How does a protein grip a helical surface where hydrocarbon side chains lie among charged ones? Covering hydrocarbon is usually favorable, but covering a charge means taking its water away. That was the problem posed by an Hpt domain-containing protein from Alphaproteobacteria, and the binder facing it was a nanobody.

Target sequence: MTERPDQAGRGKGKKMLTNGRTKRRQASKTEAADPAIFDRAQLHQYTAGNGALERELIGLFLGQFAPIRAQLDAAQSGDDWKFAAHTLKGSARSIGAPKIAALAERLETMGYPGPKRRKQAILSELDRAMAAFAMEAEKVVG

Starting nanobody: DVQLVESGGGLVQPGGSLRLSCAASESIFIYDIMAWYRQGPGEQRELVAVIAGPTDTAYADSVKGRFTISRDNAKNMVYLLMSNLRPEDTAVYYCNRTLKGPWGQGTQVTVSS

Predicted starting complex, target first:
């Protein structure tokens, strides 16, 4: 990625490449707050502003969505369903996609086969959230 | 190994319309996230439009309301309908599976009077 002007500032801080769990900064005390599509501050802190690392992690997350989404459609048991939903939830939490993680948790909790209309509504919302995430993430690493 | 070939670009006047096509060498799975990118002269490649799932879309603010991404999986095609084109839309346009290179040659869109 070519940034304008070049990556300047403190760009050489390597200490922020650790894989720690830094989700504690959550929106204070608002328990019912709508989760963000992309928690940029958390990803930025986590990667210490390393654009190459951010791009790599986002690419991996985006690349696994289609297989996981297909696994949700193809699920033939509660175990298959929960595995796919749980995997998506974990990946989304790791990348700073709390809205997607919340949707994945709703799918996981709903269980298999689940109410048809509710399932379709959550899956549609998930597809929209993923498209929005891709747009937001491209702005950050772009 | 999916290869993507862009076409449909050309020279168009401001306010005009074009439809870009992206042909895939293999079936595009309906849940693959497909995207159009563009790169203007001396600029970085930027994401313009995304389609996830069958019909869920997102757009860069600069093109929202003017561009429409769509897909036809039976034909292995992704499209970008561009309306009310502006000189700022001049760029080489690429389709891709969200940073899953390699990139194709793209298709040139030039908006000029």

All the structures and outcomes here came from computation, and none from experiment. Numbering runs sequentially along each chain, without an antibody scheme. A script chose the mutations, making each candidate from the best design so far, the incumbent.

## Candidate 1: A58V

With A58V, the binder was expected to bind more tightly. Its Ala58, in CDR2, had rested against the target's Ala131 and Met135. Valine kept both and reached Ala132, probably covering this nonpolar patch more fully. Nearby, the binder's Asp56 gained a hydrogen bond to the target's Ser124. This became the incumbent.

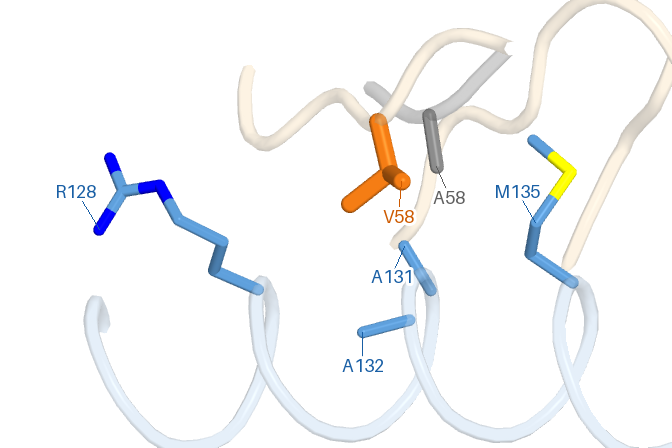
A58V beside Ala131, Ala132 and Met135, with the old side chain in gray, the new one in orange and target residues in blue. Each close-up shows one of several predicted models, with close polar atoms joined by dashes; the discussion ignores those that don't recur across predictions.

## Candidate 2: F29D

The F29D variant was predicted to be a far weaker binder than the incumbent. In CDR1, Phe29 had lain across the target's Ala66 and Ala70, whose methyl groups offer a carboxylate nothing. The variant could not be placed reliably on the target, so that mismatch remained only a plausible explanation. We kept phenylalanine.

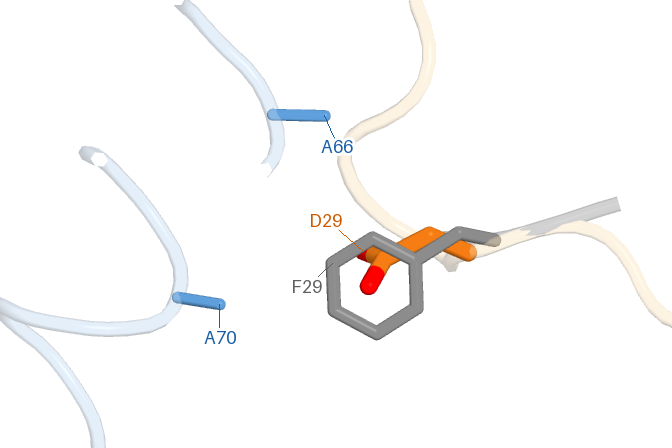
F29D with the target's Ala66 and Ala70.

## Candidate 3: L99F

Our model suggested that L99F greatly enhanced recognition of the target. Leu99, in CDR3, had touched the target's Leu62 and Glu138. Phenylalanine added Arg55, Ile58 and Ala137, apparently filling space that leucine had left open. The binder's framework Tyr37 also gained a hydrogen bond to that same Glu138. We carried Phe99 forward.

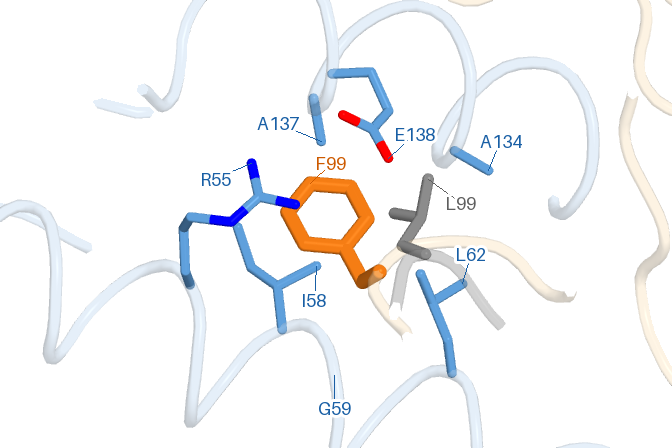
L99F among the target's Arg55, Ile58, Leu62, Ala137 and Glu138.

## Candidate 4: G53D

With G53D, the binder was expected to bind far less tightly. Gly53, in CDR2, had only grazed the target's Asp127. Aspartate pressed against it, bringing two negative charges together. Repulsion was the likely cost, although losing glycine's backbone freedom may also have mattered. Glycine stayed.

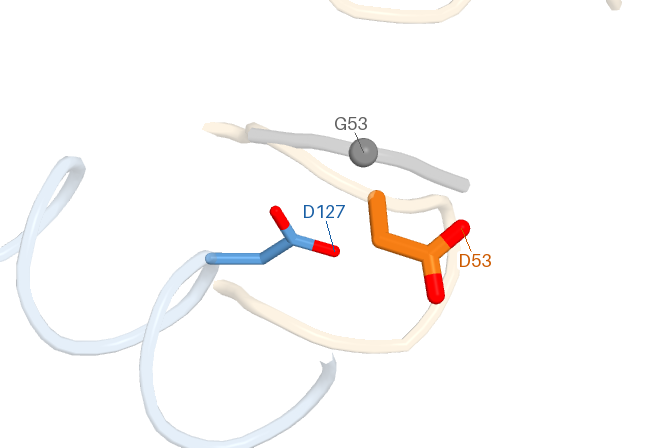
G53D next to the target's Asp127.

## Candidate 5: D56A

The D56A variant was a stronger binder than the incumbent, by prediction. The binder's Asp56, in CDR2, had formed a salt bridge with the target's Arg128, but it also sat close to the target's Asp127. Alanine still touched both, without a charge. Relief from repulsion seemingly outweighed the lost bridge and a lost contact between the binder's Ala52 and that aspartate. We adopted Ala56.

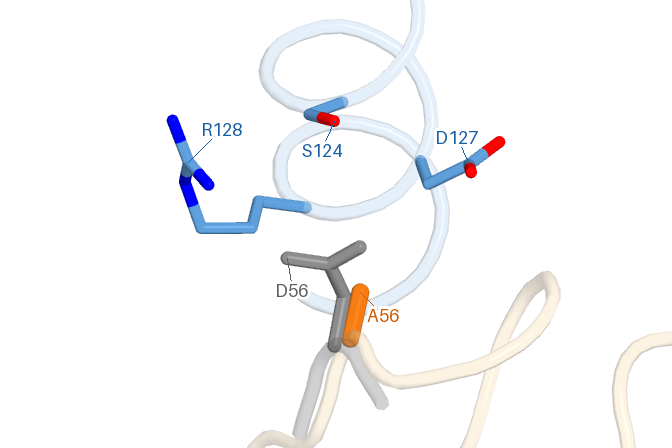
D56A with the target's Ser124, Asp127 and Arg128.

## Candidate 6: Y31R/Y59F/F99E

Our model suggested that Y31R/Y59F/F99E severely hindered recognition. The binder's Tyr31, in CDR1, had hydrogen-bonded to the target's Arg69 and Asp73. Arginine made a salt bridge to the latter but brought like charge near the former. Glu99 abandoned the ring's contacts and approached the target's negative Glu138, which lost its bond to the binder's Tyr37. CDR2 position 59 hardly touched the target either way. Blame could not be apportioned, and the incumbent stood.

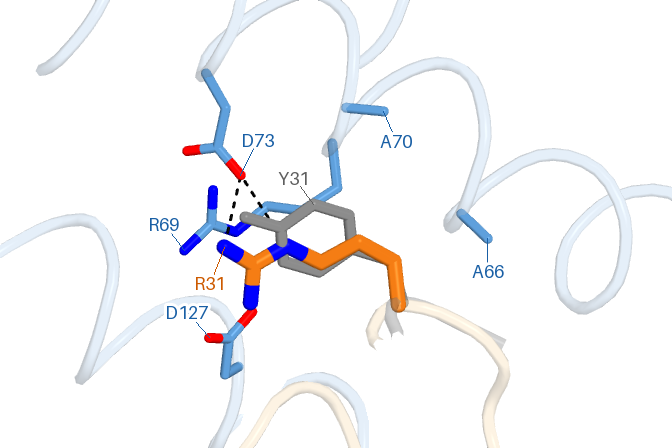
Y31R with the target's Ala66, Arg69, Ala70 and Asp73.

## Candidate 7: F29L/G53N/F99K

With F29L/G53N/F99K, binding was expected to be much weaker. The binder's Asn53 gained a hydrogen bond to the target's Asp127, but neither Leu29 nor Lys99 held a lasting contact where the phenylalanines had been. Even with the target's Glu138 nearby, lysine formed no salt bridge. The lost packing probably outweighed the new bond, and none of these mutations was kept.

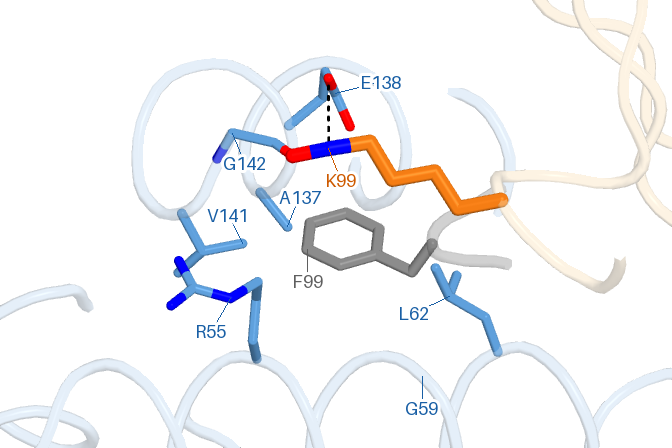
F99K near the target's Arg55, Leu62 and Glu138.

## Candidate 8: I33P

The I33P variant was computed to be a weaker binder than the incumbent. Ile33, in CDR1, had nestled against the target's Phe65 and Met130, whereas proline merely brushed Leu62 and Met130. The binder's Tyr31 also lost its hydrogen bond to the target's Arg69, perhaps because proline constrained the loop. We retained isoleucine.

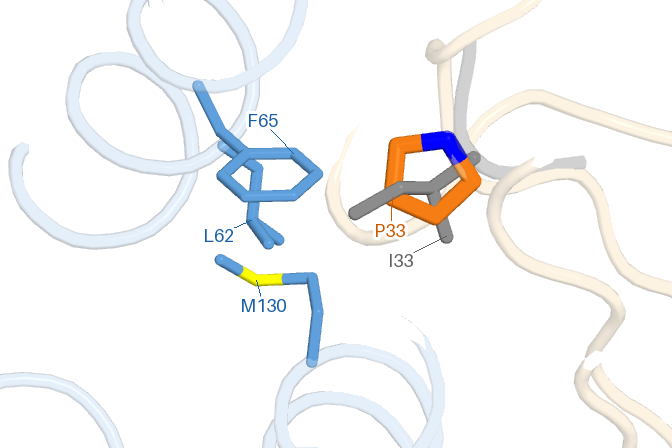
I33P with the target's Leu62, Phe65 and Met130.

## Candidate 9: I33R/V58N/F99M

Our model suggested that I33R/V58N/F99M strongly impaired recognition. The binder's Arg33 left the target's Phe65 and Met130, touching Leu62 and forming a salt bridge with Glu138. Asn58 kept valine's neighbors but put a polar amide on a nonpolar patch. Met99 reached the target's Ile58, Leu62 and Glu138 while missing Arg55 and Ala137. Any of the three could have hurt, and we discarded the set.

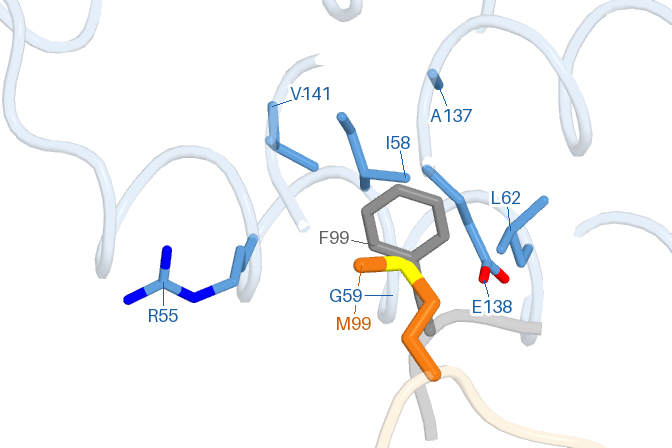
F99M among the target's Arg55, Ile58, Leu62, Ala137 and Glu138.

## Candidate 10: Y31R/V50Y/F99D

With Y31R/V50Y/F99D, the binder was expected to hold far less tightly. No trustworthy complex emerged, so there were no new contacts to read. Two well-connected aromatic residues had become charged, and a bulky tyrosine had replaced CDR2's Val50, which had rested on the target's Ala131. Lost packing and crowding were both possible. The incumbent remained.

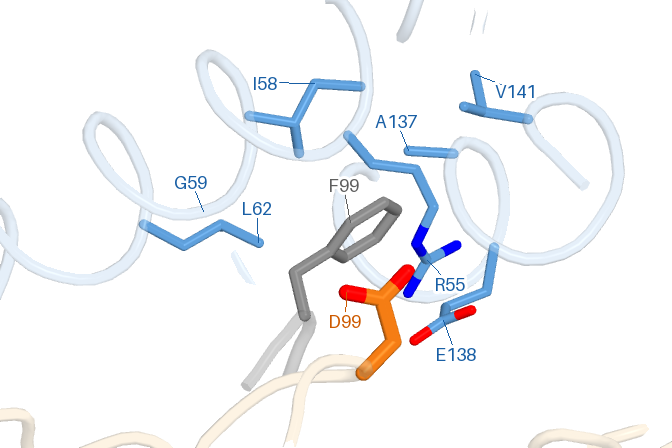
F99D, laid onto the earlier design's pose, near the target's Ile58, Leu62 and Glu138.

## Candidate 11: I30V/A52V/T98P

The I30V/A52V/T98P variant was predicted to bind more strongly than the incumbent. In CDR2, Ala52 had touched just the target's Ala131, while valine also reached Phe65, Asp127 and Met130. CDR1 position 30 had no persistent contact before or after, and CDR3's Pro98 met the target's Ala134 as threonine had.

The binder's Tyr31 traded packing against the target's Ala70 and Asp73 for Phe65, and its Ile33 gained the target's Leu62. Val52 offered the most visible explanation, but it was never tested alone. All three mutations entered the incumbent.

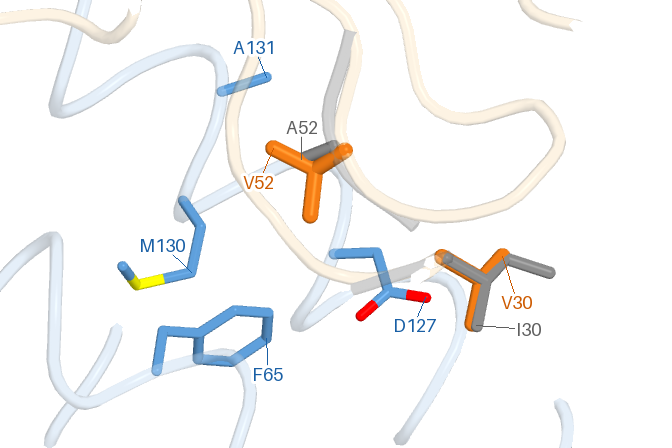
A52V and I30V, with the target's Phe65, Asp127, Met130 and Ala131.

## Candidate 12: F99A

Our model suggested that F99A hindered recognition. The binder's Phe99 by now spanned the target's Arg55, Ile58, Leu62, Ala137, Glu138 and Val141. Alanine only skimmed Gly59, Leu62 and Glu138. This single mutation supported the idea that the space needed filling, and phenylalanine stayed.

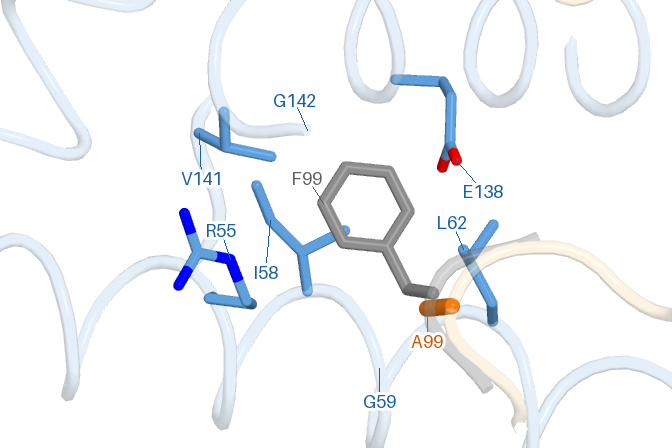
F99A with the target's Ile58, Gly59, Leu62, Glu138 and Val141.

## Candidate 13: D32G/Y59F/F99A

With D32G/Y59F/F99A, the binder was expected to bind far less tightly. Ala99 again gave up the ring's packing, and this time the binder's Tyr37 lost hold of the target's Glu138. Binder positions 32 and 59 stayed in only faint contact with the target's Ala66 and Met135, respectively. The drop exceeded that for F99A alone, suggesting an added cost that their own contacts did not explain. We kept the incumbent.

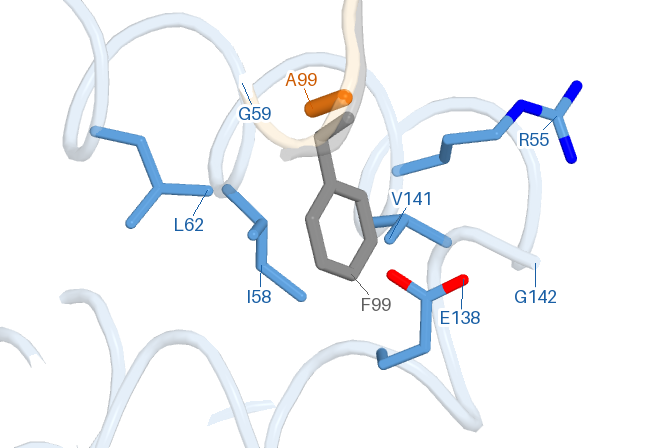
F99A near the target's Gly59, Leu62, Glu138 and Val141.

## Candidate 14: Y31L/Y59N/F99H

The Y31L/Y59N/F99H variant was modelled as a much weaker binder than the incumbent. Leu31 still touched the target's Ala66 and Arg69 but lost Phe65, Asp127 and both hydrogen bonds. His99, smaller and more polar than phenylalanine, reached only the target's Gly59 and Leu62, while Asn59 remained peripheral. The binder's Tyr37 and Pro98 lost their contacts too. The damage could have had several sources, and nothing was carried forward.

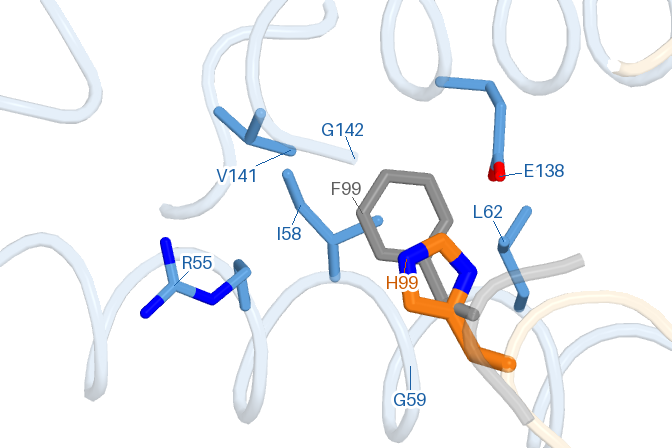
F99H with the target's Ile58, Gly59, Leu62 and Glu138.

## Candidate 15: Y31F

Our model suggested that Y31F left recognition about the same. Removing the hydroxyl cost the binder its hydrogen bonds to the target's Arg69 and Asp73. The ring slipped off Phe65 but stayed against Ala66, Arg69 and Asp127. Those bonds apparently added little overall, perhaps because water could satisfy the same groups. With no gain, tyrosine stayed.

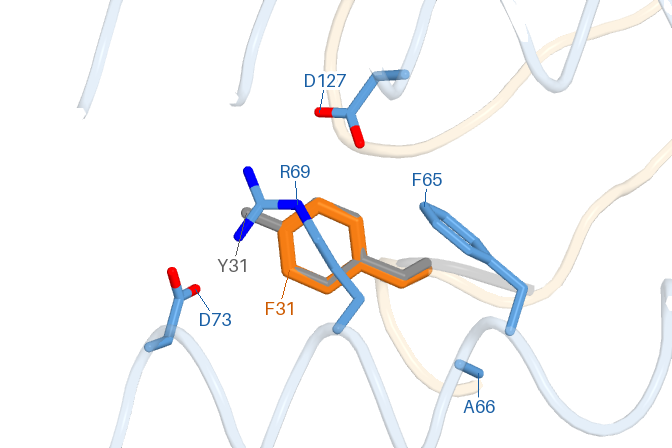
Y31F among the target's Phe65, Ala66, Arg69, Asp73 and Asp127.

## What the target asked for

The best design was candidate 11, carrying I30V/A52V/D56A/A58V/T98P/L99F. It was predicted to bind far better than the starting nanobody, with a confidently modelled interface.

Final nanobody: DVQLVESGGGLVQPGGSLRLSCAASESIFVYDIMAWYRQGPGEQRELVAVIVGPTATVYADSVKGRFTISRDNAKNMVYLLMSNLRPEDTAVYYCNRPFKGPWGQGTQVTVSS

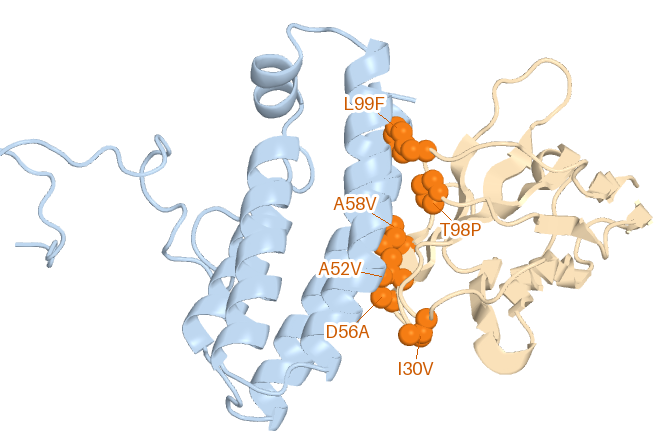
The final complex, with the target in pale blue, the binder in pale orange and side chains that differ from the start as orange spheres.

Above all, the predictions favored a large nonpolar ring at binder position 99, against the target's Ile58, Leu62 and their neighbors. They favored Ile33 on the target's Phe65 and Met130, and compact hydrophobic residues at binder positions 50, 52 and 58 along the helix bearing Ala131 and Met135. Tyrosine and phenylalanine served about equally at binder position 31. From the framework, Leu47 covered the target's Met135 and Tyr37 hydrogen-bonded to its Glu138, although neither binder residue was varied.

The predictions argued against aspartate at binder position 29, proline at 33 and alanine at 99. They also disfavored negative charge near the target's Asp127, where the binder did better with Gly53 and Ala56. No candidate that replaced a nonpolar or aromatic contact with a charge came out ahead, even when it gained a salt bridge.